The binder covers a mostly helical surface of a GNAT superfamily N-acetyltransferase from Actinomycetes. Hydrophobic side chains lie there among charged ones, many of them acidic, with a stretch of strand along one edge.

Target sequence: MSLRIVRARPEDAFIVAALSLQFAIAVDGSREDGYLDRAAEHWVRHRGQLPTWFAERDGAHAGYLQASLSPTTTWPGVADGSRGQLWIHSMFVASDHRRAGVGSALLSACEIWANEAGIGVIRLRCEAGAEQFYDAAGYASAREVREKRLRPLR

Starting design, a 67-residue minibinder: MLDLTKYDLNDAKFRKEQFEYFESLIKKGSKLLLHLFFLHLKKVAKKQKTKPAEEFFEEIKKIYDKN

Backbone model:
């Protein structure tokens, strides 16, 4: 079985949109008429701030990882990228591809890219049941994060 | 609904769904999305390298070149 991780390029926009839809369905059953159009266009417009990887396995798109990249600020004596952060907001592996290393491969590709880009920190909200996966990958609890919700969720 | 997480241009139902979506982008006048979807189909057809996939992509290309 072959597994390949691809960093998404503009011509992959519909793959990204399709995987985003599959993720939304898996999370809470969310659907929308015309979602592929909207998601592909949104991603292409913002892809510089939405680095995305997808997995190809056995002739299918087996999963994806998408993150948000914050613009860097400057600080005396600190390299520009080291103050930026990458927030992983989507990690999805299709059910028939689980327990085959797809999630680890996606995460590794993201980390390699982030390191080469000089990004100083990767953050995520850990879903229930994924704690051991992220612990093994070296992710620690960041208890000092604070949140204030300004709008109700839809 | 079109499922782009799978790509089998040897399947007639899949080709029909792809073609219908392609036409919808033309009707909407969505030039950016039409271009991106064309590139997507080009990539999938190249990966499959079968006669049905090649013939399908050639038909898509003829229509694309007119729009």
């Amino acid at each position: 079985m072959s597994l390949r991780i691809v960093r998404a390029r503009p011509e992959d926009a519909f793959i990204v949109a399709a995987l985003s839809l599959q993720f939304a369905i898996a999370v809470d059953g969310s659907r929308e008429d015309g979602y592929l159009d909207r998601a592909a266009e949104h991603w292409v417009r913002h892809r510089g701030q939405l680095p995305t990887w997808f997995a190809e396995r056995d002739g299918a798109h087996a999963g994806y990882l998408q993150a948000s990249l914050s613009p860097t600020t400057t600080w005396p004596g600190v390299a520009d990228g080291s103050r930026g952060q990458l927030w992983i907001h989507s990690m999805f592996v299709a059910s028939d591809h689980r327990r085959a290393g797809v999630g680890s491969a996606l995460l590794s590709a993201c980390e390699i890219w982030a390191n080469e880009a000089g990004i100083g920190v990767i953050r995520l909200r850990c879903e229930a049941g994924a704690e051991q996966f992220y612990d093994a990958a070296g992710y620690a609890s960041a208890r000092e994060v604070r949140e204030k919700r300004l709008r109700p969720l839809r | 609904m079109l499922d782009l997480t799978k790509y089998d241009l040897n399947d007639a139902k899949f080709r029909k769904e792809q073609f219908e979506y392609f036409e919808s982008l033309i009707k909407k006048g969505s030039k950016l999305l039409l271009h991106l979807f064309f590139l997507h189909l080009k990539k999938v057809a190249k990966k499959q390298k079968t006669k049905p996939a090649e013939e399908f992509f050639e038909e898509i290309k003829k229509i694309y070149d007119k729009n």

All structures and outcomes here are computed, and no experiment has tested whether any design binds. Each variant is made from the incumbent, the best design so far, and compared with it. Changes are always in the binder.

## Variant 1: M1R and L33Y

The binder's M1 has no lasting target contact, while L33, in its third helix, rests against target F14, D37, A40 and E41. What happens with arginine at the tip and tyrosine in this central spot?

Prediction: The variant is far less likely to bind, by the model, which cannot place it reliably. Tyrosine may be too bulky here, though M1R could contribute. The starting design remains the incumbent.

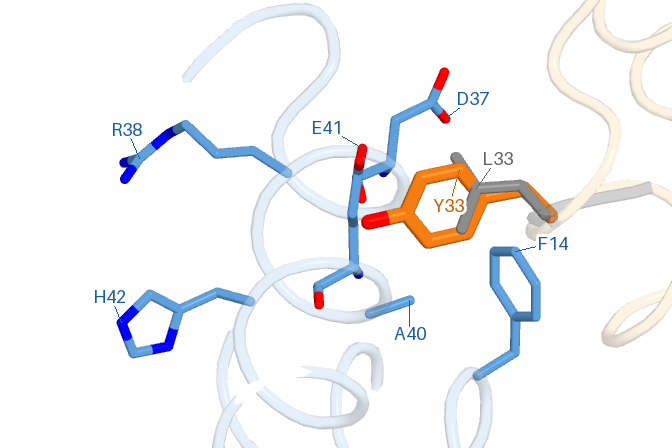
L33Y is overlaid on the earlier design's pose near target F14, D37, A40 and E41, with the old side chain gray, the new one orange and target residues blue. The close-ups each come from a single predicted structure, whose polar contacts are dashed; the text goes by what most predictions agree on, which may be fewer bonds.

## Variant 2: M1Q, L25I, L33V and L41I

Binder L33 meets target F14, D37, A40 and E41, and L25, in the second helix, grazes F14 and D37. Binder M1 and L41 make no steady contact. How does this set of modest changes fare?

Prediction: It comes out ahead and becomes the incumbent. V33 keeps all its partners but A40, I25 brushes target D37, and Q1 brushes target L21 and E32. Binder L32 gains target E41 and R45, while binder L36 trades target P10 for A13. The smaller valine may let the helix settle differently, but no change is isolated.

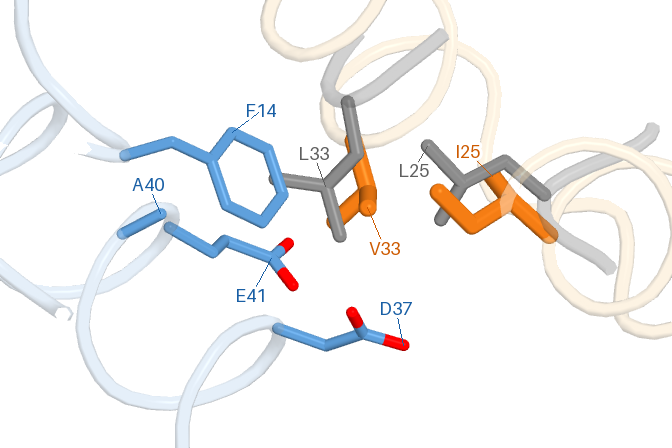
L33V and L25I are shown with target F14, D37, A40 and E41.

## Variant 3: Q1M, Y21K, L32E and K46E

Binder Y21 lies against target F14 and hydrogen-bonds to D37, and binder L32 leans on target E41 and R45. The binder's Q1 touches only lightly, and K46 has no steady partner. Can charged residues serve here?

Prediction: The calculation strongly disfavors the variant and finds no dependable arrangement. Losing the tyrosine ring or putting glutamate beside target E41 could each be costly. The incumbent stays.

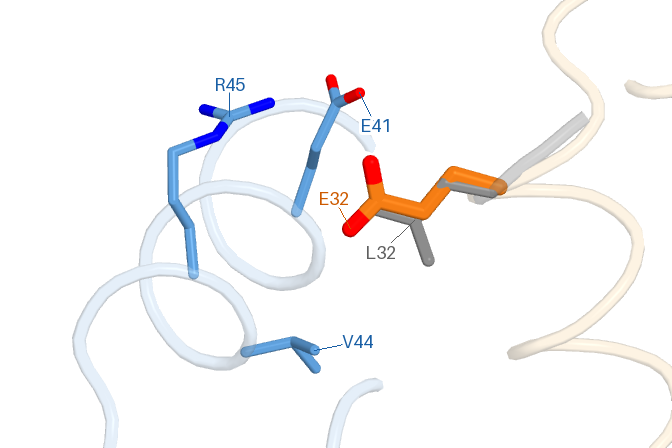
L32E is shown with target E41, V44 and R45.

## Variant 4: Q1G and T5S

T5, in the binder's first helix, contacts target A18 and L19 and shares a backbone hydrogen bond with H61. Binder Q1 skims target L21 and E32. What does trimming both do?

Prediction: The pair is predicted to weaken binding greatly, leaving the binder's position uncertain, and is dropped. Serine lacks threonine's methyl group, which may matter against A18 and L19, though glycine's flexibility could also play a part.

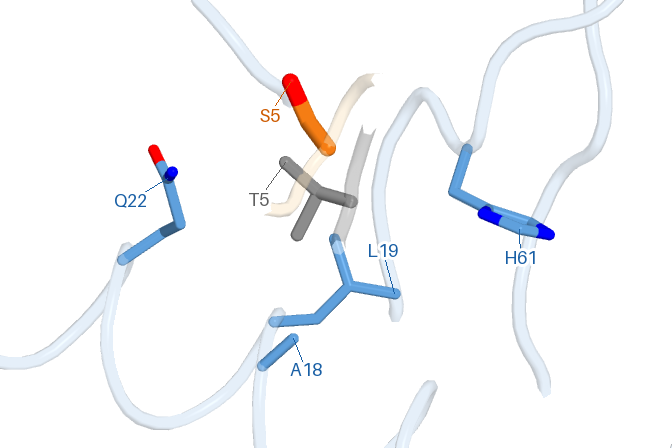
T5S is shown with target A18, L19, Q22 and H61.

## Variant 5: L4N

Binder L4, in the first helix, sits against target F14. Can a polar side chain of similar size stand in?

Prediction: L4N comes out behind, so leucine stays. Asparagine still touches F14 and adds a backbone hydrogen bond to target H61, while binder L36 loses target A13. An amide is probably a poorer neighbor for the aromatic ring, and the added bond does not appear to compensate.

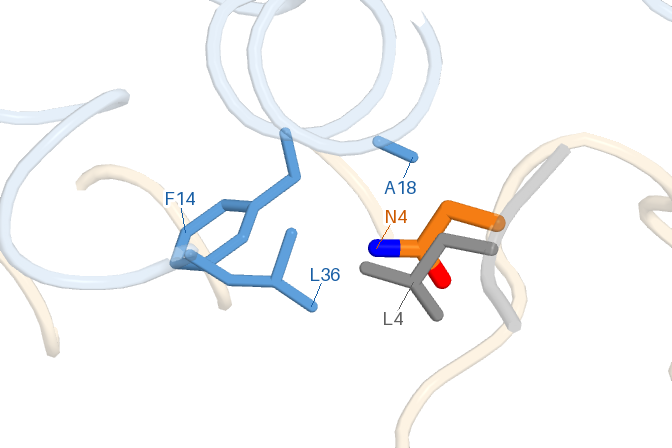
L4N is shown with target F14, A18 and L36.

## Variant 6: Y21M and H40F

Binder Y21 touches target F14 and hydrogen-bonds to D37, while binder H40, in the third helix, covers target F14 and I15. What if both become purely hydrophobic?

Prediction: By the model, binding becomes much less likely, with no trustworthy placement. Methionine cannot donate the hydrogen bond to D37, and phenylalanine may crowd I15, but their effects cannot be separated. Neither is kept.

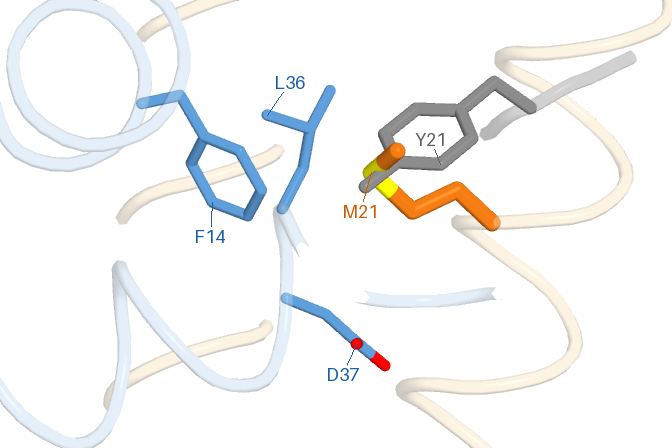
Y21M is shown with target F14, L36 and D37.

## Variant 7: D3L

D3, near the start of the binder's first helix, only grazes target Q22. How does leucine compare?

Prediction: The calculation disfavors it, and the incumbent holds. L3 finds no steady partner, although binder L4 gains target A18. The contacts explain little; aspartate may help stabilize the start of the helix, where leucine would leave hydrophobic surface exposed.

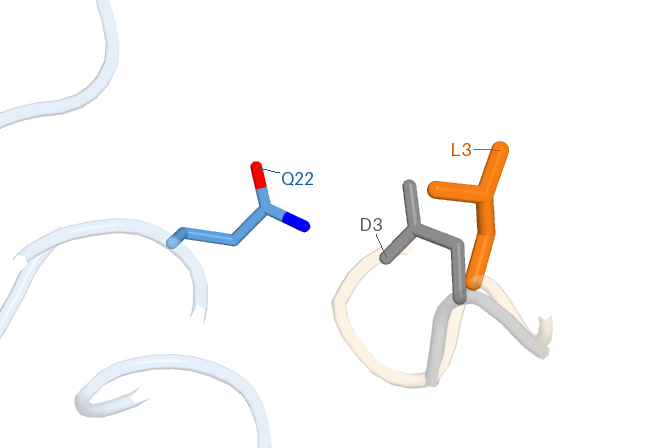
D3L is shown with target Q22.

## Variant 8: E23Q

E23 lies in the binder's second helix, without a steady target contact. Does removing its charge matter?

Prediction: E23Q is predicted to strengthen binding and gives the new incumbent. Glutamine makes no contact either, and binder L32 loses target R45, so the contacts do not explain the gain. Less negative charge may suit this acidic target surface.

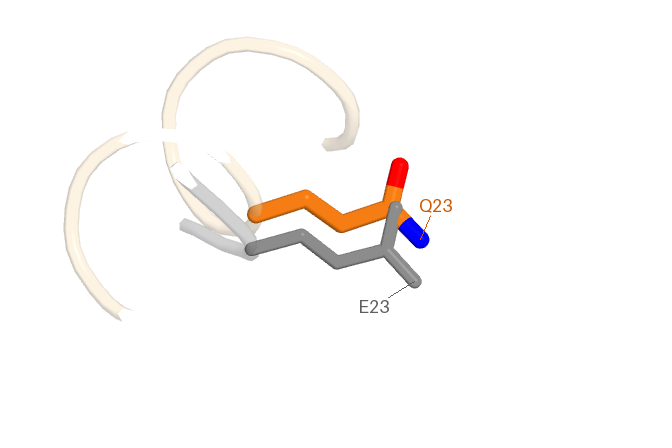
E23Q is shown with no target residue close enough to draw.

## Variant 9: D8S and K47R

Binder K47, late in the third helix, forms a salt bridge with target E56 but also lies near the like-charged target R4. Binder D8, in a loop, has no lasting contact. What do serine and arginine bring?

Prediction: The calculation finds little difference, and the incumbent is retained. R47 has the same attractive and repulsive neighbors as lysine, and S8 stays out of contact, which may explain the tie.

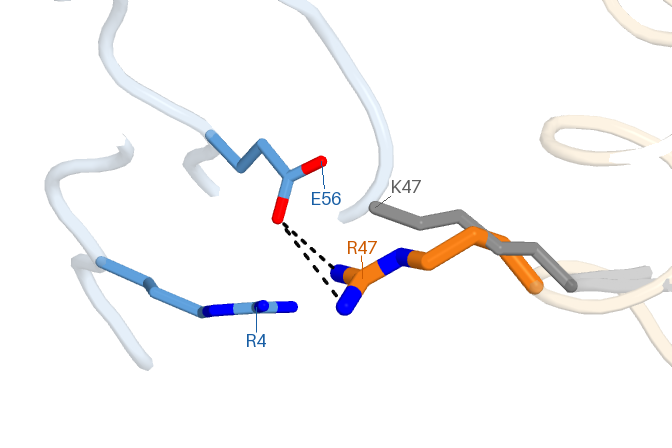
K47R is shown with target R4 and E56.

## Variant 10: F37W

Binder F37, in the third helix, rests its ring on target F14. What does a larger ring do?

Prediction: Tryptophan falls far behind, with no reliable complex, and is discarded. This change comes alone, so the loss belongs to it. The space between the binder's helices and target F14 is probably too tight for the double ring.

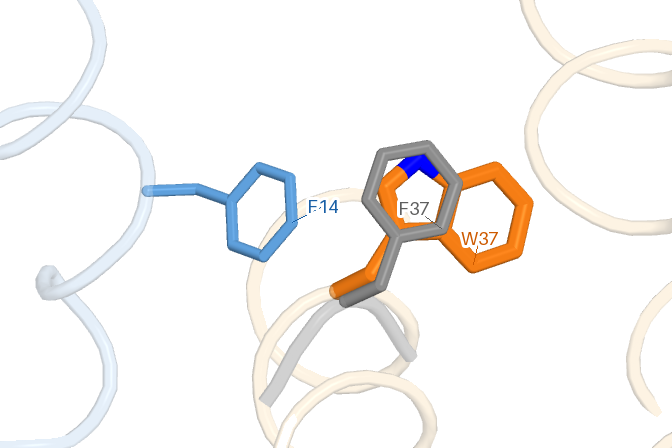
F37W is shown with target F14.

## Variant 11: D3Y, Y7M, L32E and V33A

In the binder, D3 brushes target Q22, Y7 lies on target H61, L32 meets target E41, and V33 contacts target F14, D37 and E41. How does the interface respond when all four change?

Prediction: Binding is predicted to weaken sharply, and the model cannot settle on a placement. Alanine may leave a gap over F14, and glutamate again faces E41, but any of the changes could contribute. None is carried forward.

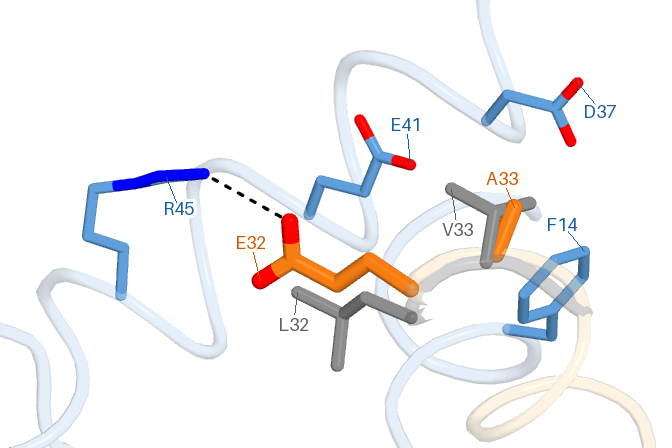
V33A and L32E are shown with target F14, D37, E41 and R45.

## Variant 12: T5V, F14D and K47R

Binder T5 contacts target A18, L19 and H61, and binder K47 pairs with target E56 near R4. The binder's own F14, in its second helix, has no steady target contact. Where does this combination land?

Prediction: It is less likely to bind, by the model, and the incumbent stays. V5 rests on target A18, L19, Q22 and H61 but lacks the backbone hydrogen bond, and binder Y7 loses H61. R47 keeps the salt bridge. D14 makes no contact, yet could disturb the binder's fold or add unwelcome negative charge.

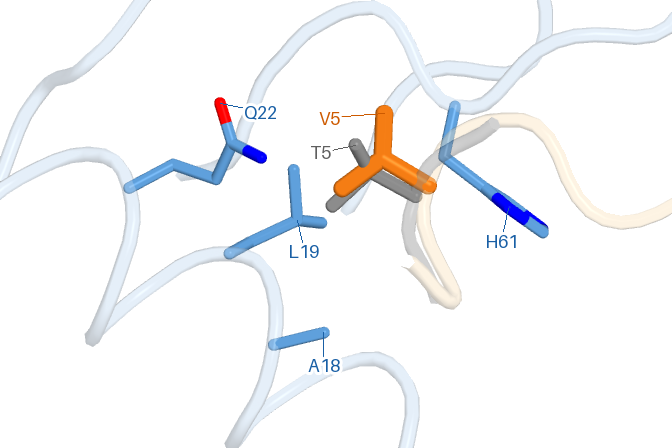
T5V is shown with target A18, L19, Q22 and H61.

## Variant 13: L36I and F37L

Binder L36 nestles among target A13, F14 and V44, and its neighbor F37 also meets target F14. Are other hydrophobic shapes equivalent?

Prediction: The pair is heavily disfavored by the calculation, yields no credible placement and is set aside. Isoleucine branches closer to the backbone and leucine lacks a flat ring, so either may spoil a close fit around F14.

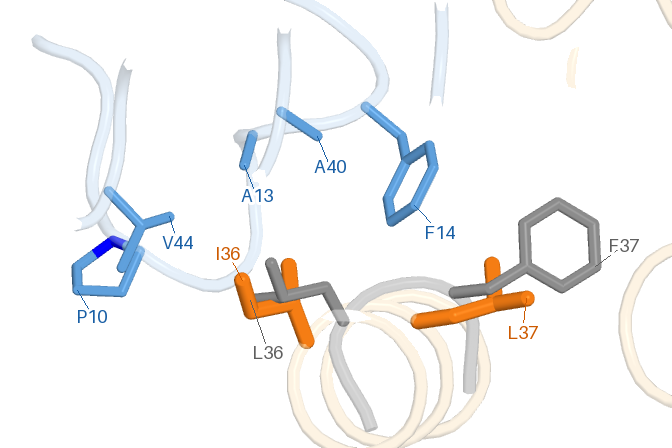
L36I and F37L are shown with target P10, A13, F14, A40 and V44.

## Variant 14: Y21H and F38Y

Binder Y21 now touches target F14 and L36 and hydrogen-bonds to D37. Binder F38, in the third helix, has no steady partner. What follows from exchanging both rings?

Prediction: The variant is more likely to bind, by the model, and takes over as incumbent. H21 preserves tyrosine's contacts, while Y38 stays off the target. Binder Y7 gains a hydrogen bond to the backbone of target F14 and binder I25 settles against target D37, though binder L4 and T5 lose target F14 and A18, respectively. Histidine offers both a ring and a donor, which plausibly suits this spot, but F38Y may share the credit.

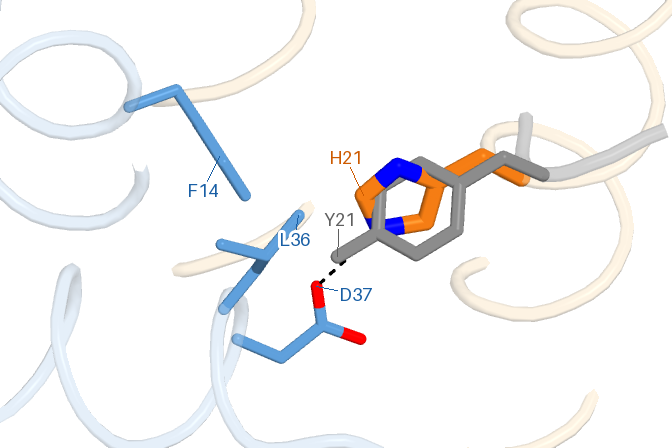
Y21H is shown with target F14, L36 and D37.

## Variant 15: T5V, K47R and K49G

Binder T5 now contacts target Q22 and H61, with backbone hydrogen bonding to H61. Binder K47 pairs with target E56, and K49, in a loop, has no lasting contact. How do these changes fare on this incumbent?

Prediction: They come out ahead and are all carried forward. V5 keeps a backbone bond to H61 and reaches target A94. R47 retains E56 while also touching and hydrogen-bonding to H61, and G49 makes no contact. T5V and K47R also appeared in variant 12, which casts suspicion on F14D there, although K49G and the different incumbent could account for the reversal.

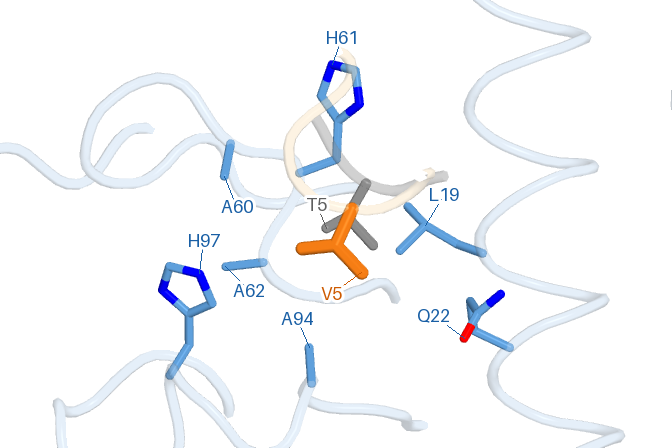
T5V is shown with target L19, Q22, H61 and A94.

## Variant 16: V44Q and N67Q

Neither the binder's V44, in the third helix, nor its terminal N67 holds a steady target contact. What does glutamine do at each?

Prediction: The calculation favors this variant, making it the incumbent. Q44 hydrogen-bonds to target H61, while Q67 stays clear. Binder V5 trades target A94 for A18 and L19, and binder R47 loses its salt bridge to target E56. Glutamine's longer, polar reach at 44 is the likeliest explanation, though it is not tested alone.

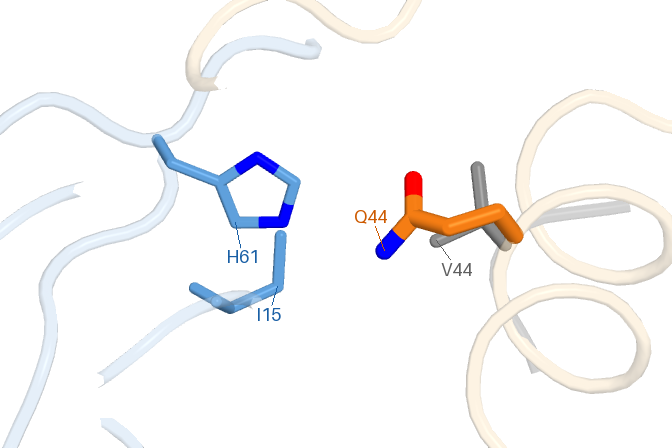
V44Q is shown with target I15 and H61.

## What this target wants

Variant 16 is the best design overall, far ahead of the start in the prediction, and its modelled interface is confident.

Final sequence: QLDLVKYDLNDAKFRKEQFEHFQSIIKKGSKLVLHLFYLHIKKQAKRQGTKPAEEFFEEIKKIYDKQ

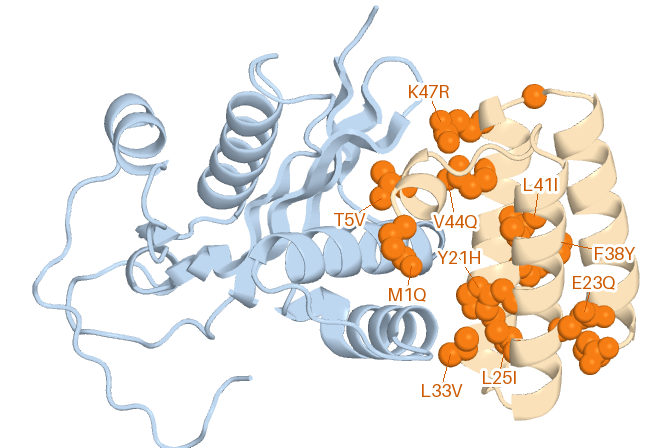
The whole final complex shows the target in pale blue and the binder in pale orange, with side chains that differ from the start as orange spheres.

The predictions favor a closely fitted cluster around target F14, built from binder V33, L36, F37 and H40. Beside it, binder position 21 appears to need a ring that can hydrogen-bond to target D37, as histidine and tyrosine do. Binder L32 and L39 extend the contact to target R45 and E11, and binder K43 pairs with target D12.

At the other edge, the favored design has leucine at binder position 4 and a small branched residue at 5, against target A18, L19, Q22 and H61. Long polar side chains at binder 44 and 47 hydrogen-bond to target H61 and the backbone of G59. Away from the interface, neutral glutamine is preferred to glutamate at binder 23.

The predictions argue against tryptophan at binder 37, asparagine at 4 and leucine at 3, each tested alone. More tentatively, because they came with other changes, they disfavor tyrosine or alanine at 33, glutamate at 32, serine at 5, aspartate at 14, loss of the ring at 21, and reshaping the hydrophobic pair at 36 and 37.